Side-chain swaps in a minibinder against a Cloacibacillus amidase

The surface this binder covers is made of one face of a helix, the strands beside it and nearby loops. It belongs to an N-acetylmuramoyl-L-alanine amidase family protein from Cloacibacillus, and it combines a hydrophobic patch with polar and charged side chains.

Target sequence: MKIICLDAGHGGKDPGASYGGVAEKDIALKVVKLIGEALENRALVYYTRTGDTYPELSERCRRANSVKADLFVSIHCNSAANAQATGFEVWTSNGQTKSDPIATKIYNSVKDVFPGAKYRSDMRDGDPDKEADYYVLCNTTMPAVLVELGFISNAVDRANLTNSVWQRKMAQTIAAAIV

Starting minibinder, 69 residues: MNKSFLEFAKEFEKKFGEDPDDKFDEFSVNIFDTGPTEAVIKKVFEKQFSDPKKAEDYYNFFLKFYRKQ

The predicted pose of the binder on its target:
């Protein structure tokens, strides 16, 4: 069985992106726990956090590296000033989904299950919020991906991100792609 | 460096007659702080040591110190 490290972004004092009482840290933790549930008896799962705590970026990496995880998967939500920005993304350390077979498998699996959503493959970044994302991808010693589930700033994405049925279906889809 | 790892390392050398620095890396030191499950630790030892008997013997010895903290 593989060891899969699941990283729920933000936590504790860091809510991540927020909109109308909805915080990224809570969505990320719910989805991470659902991914872990779907991986039961299929992988050994290690979490960087299991509650409302804030591990520093270096501590997230140290935890994954300490167990020699076979895969690191970080779960996040996007946000933008433009409320129309929407879509699902998967990041790797080089920023290219197509060059990473696991990132590509996640991307395509989610696209097949949720065909009505927008799928983003080109991340043009000078965004300071993305520097933290690059840190965990670059400082883990195993294949690492970061999933942006959707834009919490977009009303349609936010409705999905906060819906428990959507969360479970998304988590099951991701789990099937990474096992 | 974690005190439980330092105790483990000293007792490892006495028990097995081997240099813990040759057998264990920085990530093994970090296990004491990061608190993974015993099932995860067992798998880490199986990955680190290709000889299954050594992996099992070192894991069982490691657990004596891990469980005390």
């Amino acid at each position: 069985m593989k060891i899969i490290c699941l990283d729920a972004g933000h936590g504790g004092k860091d809510p991540g992106a927020s909109y109308g009482g909805v915080a990224e840290k809570d969505i990320a933790l719910k989805v991470v726990k659902l991914i872990g549930e779907a991986l039961e008896n299929r992988a050994l799962v290690y979490y960087t956090r299991t509650g409302d705590t804030y591990p520093e970026l270096s501590e997230r990496c140290r935890r994954a590296n300490s167990v020699k995880a076979d895969l690191f998967v970080s779960i996040h939500c996007n946000s933008a000033a433009n409320a129309q920005a929407t879509g699902f993304e998967v990041w790797t350390s080089n920023g290219q989904t197509k060059s990473d077979p696991i990132a590509t498998k996640i991307y395509n699996s989610v696209k097949d299950v949720f065909p009505g959503a927008k799928y983003r493959s080109d991340m043009r970044d000078g965004d300071p919020d993305k520097e933290a994302d690059y840190y965990v991808l670059c400082n883990t010693t195993m294949p690492a991906v970061l999933v942006e589930l959707g834009f919490i700033s977009n009303a349609v994405d936010r409705a999905n991100l906060t819906n428990s049925v959507w969360q479970r279906k998304m988590a099951q889809t991701i789990a099937a792609a990474i096992v | 460096m974690n005190k439980s790892f330092l105790e483990f390392a000293k007792e490892f050398e006495k028990k097995f007659g081997e240099d813990p620095d040759d057998k264990f890396d920085e990530f093994s030191v970090n296990i004491f702080d990061t608190g993974p499950t015993e099932a995860v630790i067992k798998k880490v030892f199986e990955k680190q040591f290709s000889d299954p008997k050594k992996a099992e013997d070192y894991y069982n010895f490691f657990l004596k110190f891990y469980r005390k903290q």

The target's helix supplied Arg62, Arg63, Ser66 and Val67, its strands Ile3, Leu44 and Tyr46, and a loop Lys68 and Asp70. The binder met them with its second and third helices and the connecting loop. Each mutant was made from the current lead, the best design up to that point, and compared with it. All structures and outcomes here are model predictions, and none was tested experimentally.

Lys43Val, in the binder's third helix, made the predicted interaction suffer. Lysine had rested against the target's Ile3 and Leu44, and the mutant could not be placed reliably. Lysine's long hydrocarbon stem can serve as a hydrophobic contact, and valine may have lacked the reach.

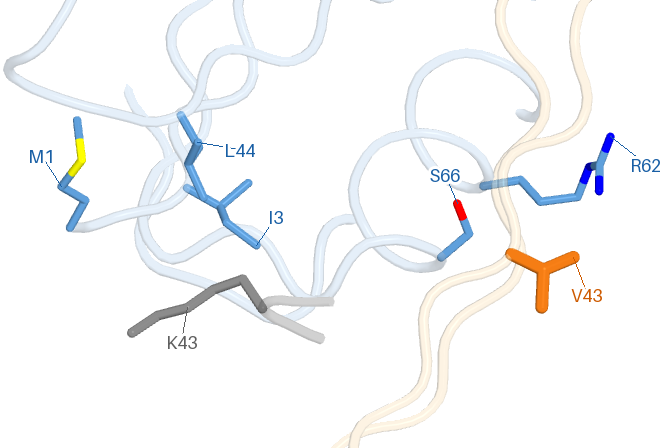
Lys43Val overlaid on the earlier pose, with the old side chain gray, the new one orange and target residues, including Ile3 and Leu44, blue. Dashes in these pictures mark polar contacts in a single prediction; the text goes by what most predictions agree on, which may be fewer bonds.

Carrying Val44Trp, one position along, the binder was predicted to attach less firmly. Valine had sat against the target's Val67 and Lys68. No dependable arrangement emerged with tryptophan, whose double ring was perhaps too large for that space.

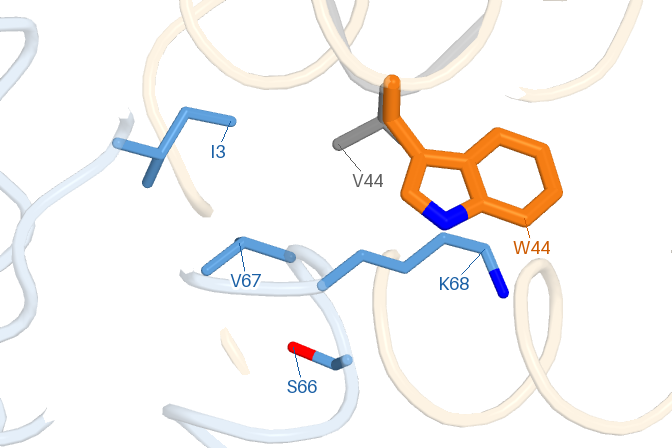
Val44Trp overlaid on the earlier pose, near target Val67 and Lys68.

Predicted affinity was compromised by Phe27Lys, in the second helix. The ring had covered the target's Asn65 and Ser66, and without it the binder's position became uncertain. A flexible, charged chain probably could not replace that broad, flat contact.

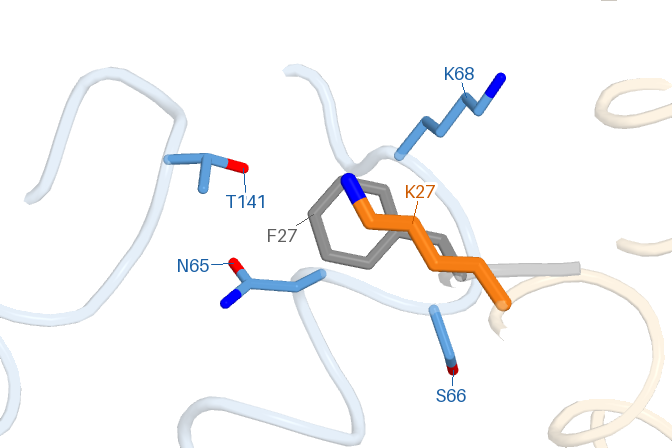
Phe27Lys beside target Asn65, Ser66 and Lys68.

With Ala39Tyr, in the third helix, the modelled interaction suffered. Alanine had only grazed the target's Leu44. A larger residue can sometimes fill such a gap, but this mutant had no clear docking position, suggesting that the ring was hard to accommodate.

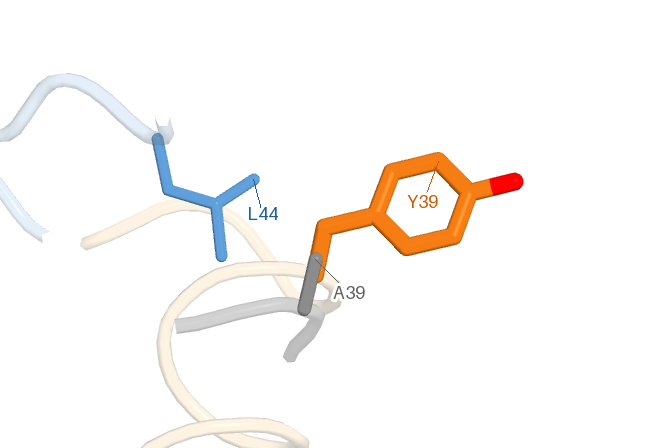
Ala39Tyr beside target Leu44.

The Lys47Ser mutant was expected to hold the target less firmly. This third-helix lysine had made a salt bridge with the target's Asp70 and a hydrogen bond to the backbone of its Lys68. Serine has neither the charge nor the length, which may explain why no trustworthy complex emerged.

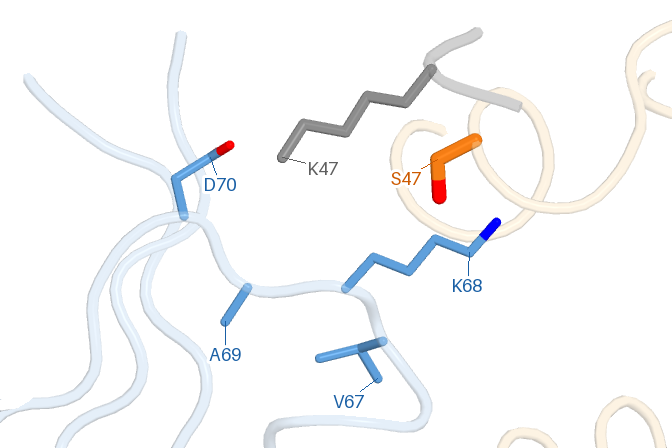
Lys47Ser with target Lys68 and Asp70.

Pro36Phe, in the connecting loop, compromised computed affinity. Proline had nestled against the target's Tyr46 and Val67, whereas the mutant's placement was unresolved. The swap added bulk and removed a restraint on the backbone, and either could have mattered. The starting design remained the current lead.

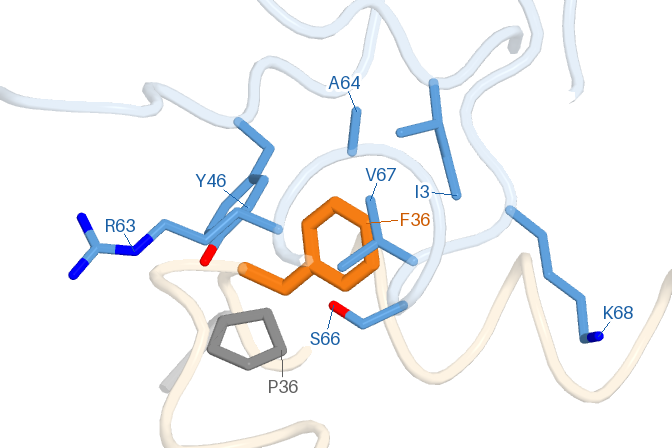
Pro36Phe overlaid on the earlier pose, near target Tyr46 and Val67.

With Gln48His, in the third helix, the predicted interaction benefited greatly, and this mutant became the current lead. Both side chains merely brushed the target's Lys68, so local contacts did not explain the gain. The binder shifted, however: its Glu26 met target Ser66, and its Asn30 left target Arg62 to lie against Arg63 and hydrogen-bond to Ser66. Binder Val40 lost touch with target Val67. The benefit may have come from this reseating.

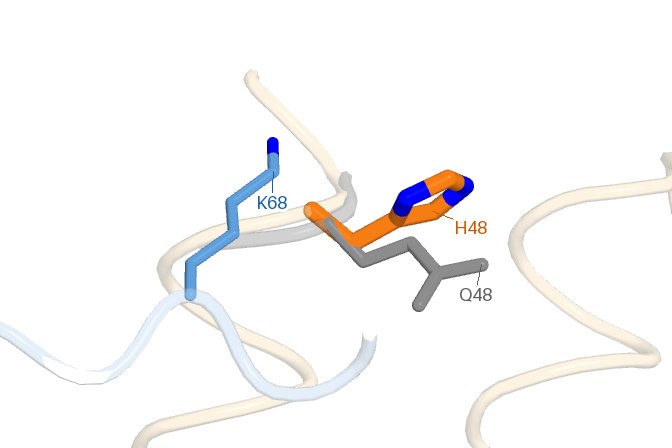
Gln48His near target Lys68, with the old binder overlaid on the new pose.

Carrying Lys43Val, now alongside His48, the binder was predicted to attach far less firmly. Lysine had still lain along the target's Ile3 and Leu44, and valine again left the docking in doubt. Reach seemed to matter in both poses.

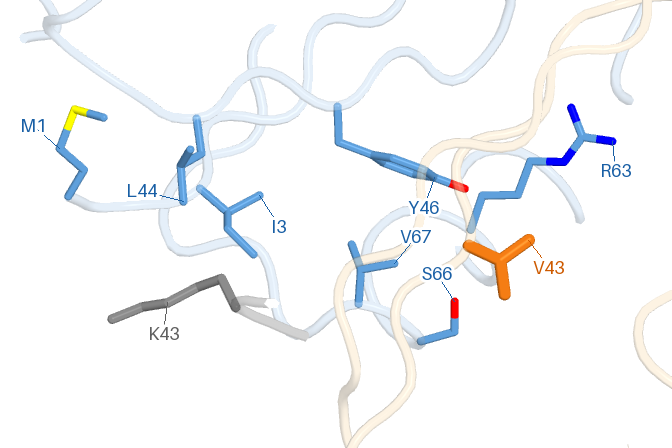
Lys43Val overlaid on the current lead's pose, near target Ile3, Leu44 and Tyr46.

Computed affinity fell sharply with Pro36Leu. The loop proline had leaned on the target's Tyr46, and the mutant found no convincing fit. Since leucine is also hydrophobic, that property alone was apparently not enough.

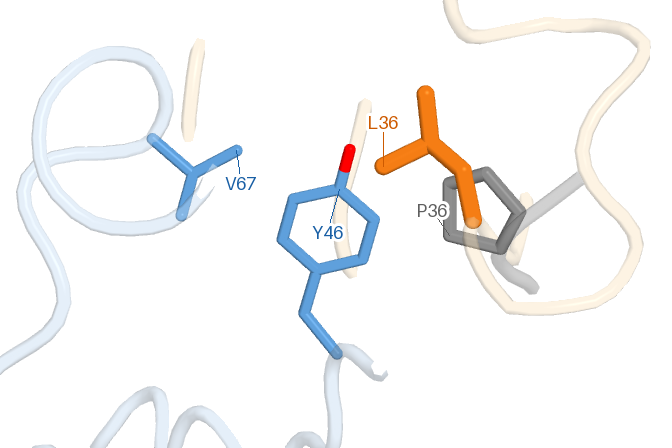
Pro36Leu beside target Tyr46 and Val67.

Asn30Ser, in the second helix, made the modelled interaction suffer badly. Asparagine had touched the target's Arg63 and hydrogen-bonded to Ser66, while serine instead made a backbone hydrogen bond with the target's Tyr46. The new bond apparently did not make up for losing contact with the target's helix.

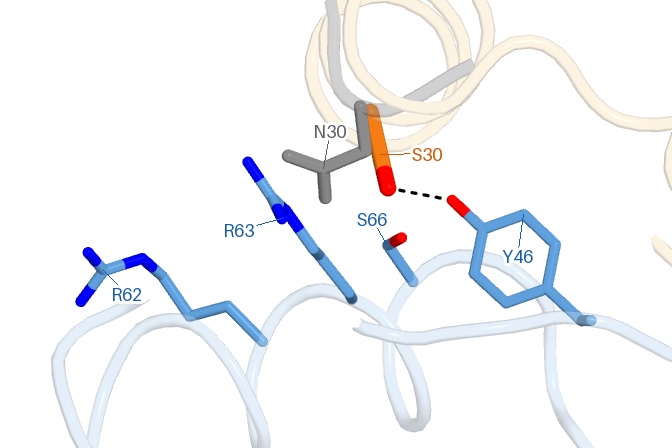
Asn30Ser among target Tyr46, Arg63 and Ser66.

The Pro36Tyr mutant was expected to bind much less firmly. Proline's contact with the target's Tyr46 gave way to an ill-defined complex. As with phenylalanine and leucine, a larger side chain seemed a poor substitute for a compact ring that stiffens the loop.

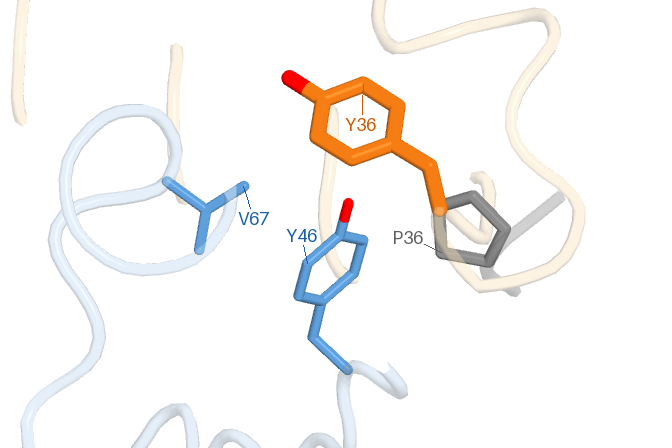
Pro36Tyr beside target Tyr46 and Val67.

Predicted affinity was severely compromised by His48Tyr. Tyrosine pressed more fully on the target's Lys68 than histidine had, but binder Glu26 lost target Serine66 and binder Val40 lost target Tyr46. A closer contact in the third helix may have cost the fit elsewhere.

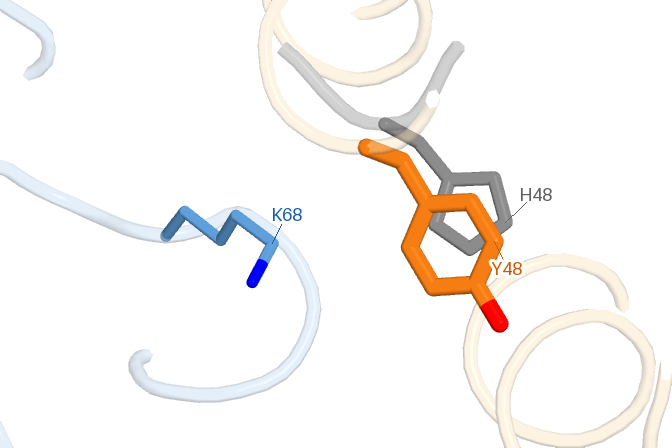
His48Tyr beside target Lys68.

With His48Trp, the computed interaction suffered heavily. Tryptophan lay against the target's Lys68 and added a hydrogen bond to the backbone of Ser66, yet binder Glu26 again parted from that serine. Both larger rings may have disturbed the seating that histidine allowed.

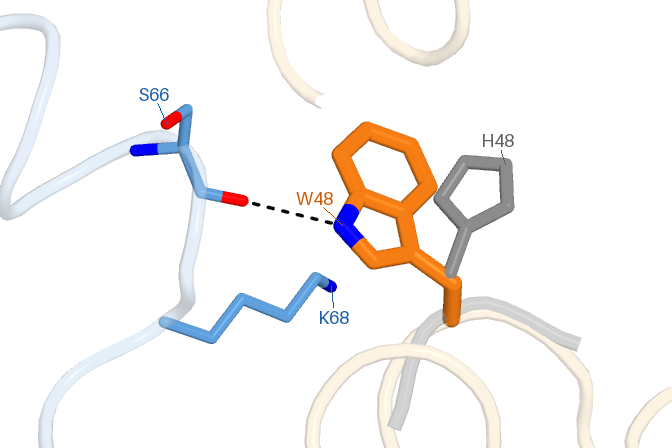
His48Trp with target Ser66 and Lys68.

Carrying Asn30Ile, the binder was predicted to attach more firmly, and this swap joined His48 in the current lead. Isoleucine gave up the hydrogen bond to the target's Ser66 but contacted Arg62 as well as Arg63. Binder Glu26 gained a salt bridge with target Arg62, while binder Val40 lost target Tyr46. Arginines have hydrocarbon stems, which isoleucine probably covered better than asparagine or the small serine could.

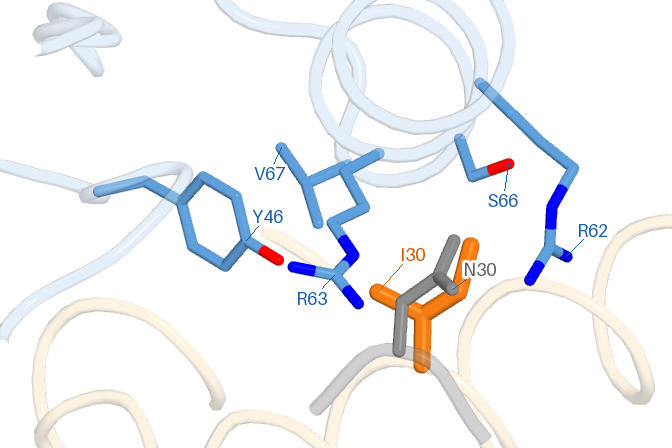
Asn30Ile among target Arg62, Arg63 and Ser66.

Modelled affinity improved with Ile31Leu, also in the second helix, and the swap was carried forward. Isoleucine had made no lasting contact, and leucine only just reached the target's Val67. Elsewhere, binder Glu26 settled against target Arg62, binder Lys47 reached target Ile3, and binder His48 hydrogen-bonded to the backbone of target Ser66. Moving the side chain's branch point may have let both helices sit more snugly.

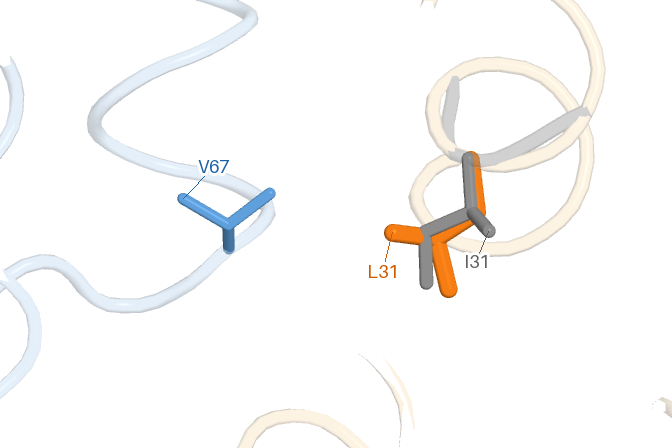
Ile31Leu beside target Val67.

His48Asp made the predicted interaction suffer greatly. Histidine by now lay against the target's Lys68 and bonded to the Ser66 backbone, whereas aspartate gave no reliable binding mode. An acid near a lysine can look attractive, but this one probably could not reproduce the ring's packing or donate its hydrogen bond.

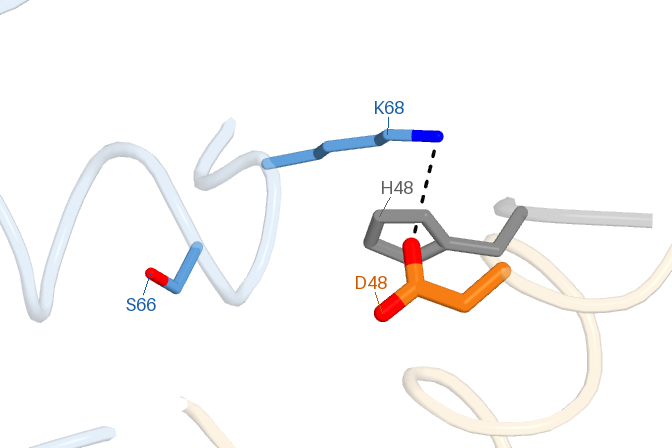
His48Asp with target Ser66 and Lys68.

The Val40Trp mutant was expected to hold on far less firmly. In the current lead, this third-helix valine fitted against the target's Leu44 and Tyr46. With tryptophan the binder could not be positioned with any certainty, plausibly because the ring crowded the target's strand.

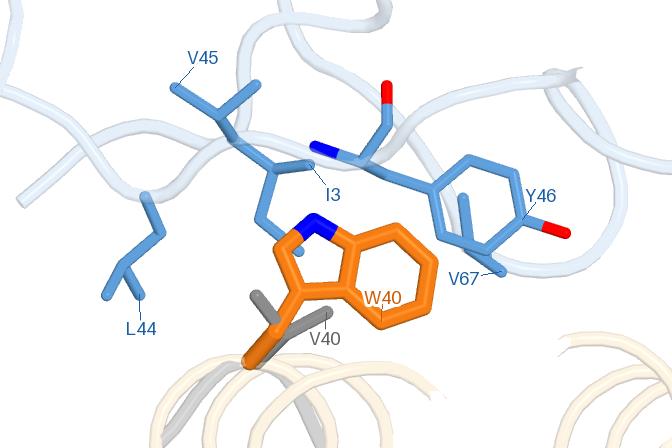
Val40Trp overlaid on the current lead's pose, near target Leu44 and Tyr46.

Computed affinity dropped steeply with Thr34Glu, in the second helix. Threonine had hydrogen-bonded to the target's Tyr46 and tucked against both that ring and Arg63. The mutant's complex was poorly defined, suggesting that a longer, charged side chain did not suit the spot despite the nearby arginine.

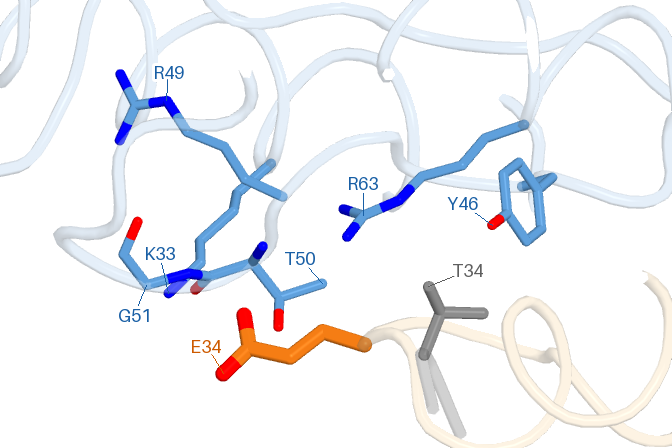
Thr34Glu overlaid on the current lead's pose, near target Tyr46 and Arg63.

The best design overall was Asn30Ile+Ile31Leu+Gln48His, with a confidently modelled interface and predicted binding far better than that of the start.

Final sequence: MNKSFLEFAKEFEKKFGEDPDDKFDEFSVILFDTGPTEAVIKKVFEKHFSDPKKAEDYYNFFLKFYRKQ

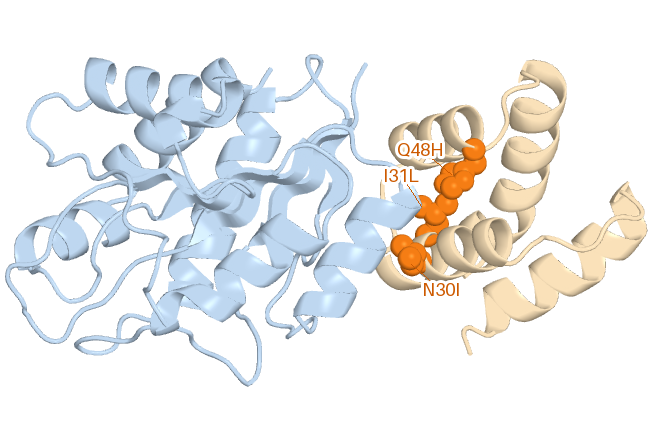
The final complex, with the target pale blue, the binder pale orange and the changed side chains as orange spheres.

Along the target's helix, the predictions favored an acidic Glu26 on the binder to pair with target Arg62, an aromatic Phe27 over target Ser66, and a hydrophobic Ile30 against both arginines, with leucine next to it at 31. On the hydrophobic patch they favored compact binder residues: Thr34 and Pro36 at target Tyr46, Val40 at target Leu44 and Tyr46, and Val44 at target Val67. Long lysines suited binder positions 43 and 47, the first lying across target Ile3 and Leu44 and the second pairing with target Asp70. At binder position 48, beside target Ser66 and Lys68, histidine was preferred to every alternative tried.

The predictions disfavored added bulk at binder positions 36, 39, 40 and 44, shorter replacements for those lysines, lysine at 27, serine at 30, and acids at 34 or 48. They also disfavored larger rings at 48, where extra local contacts came with losses elsewhere in the interface.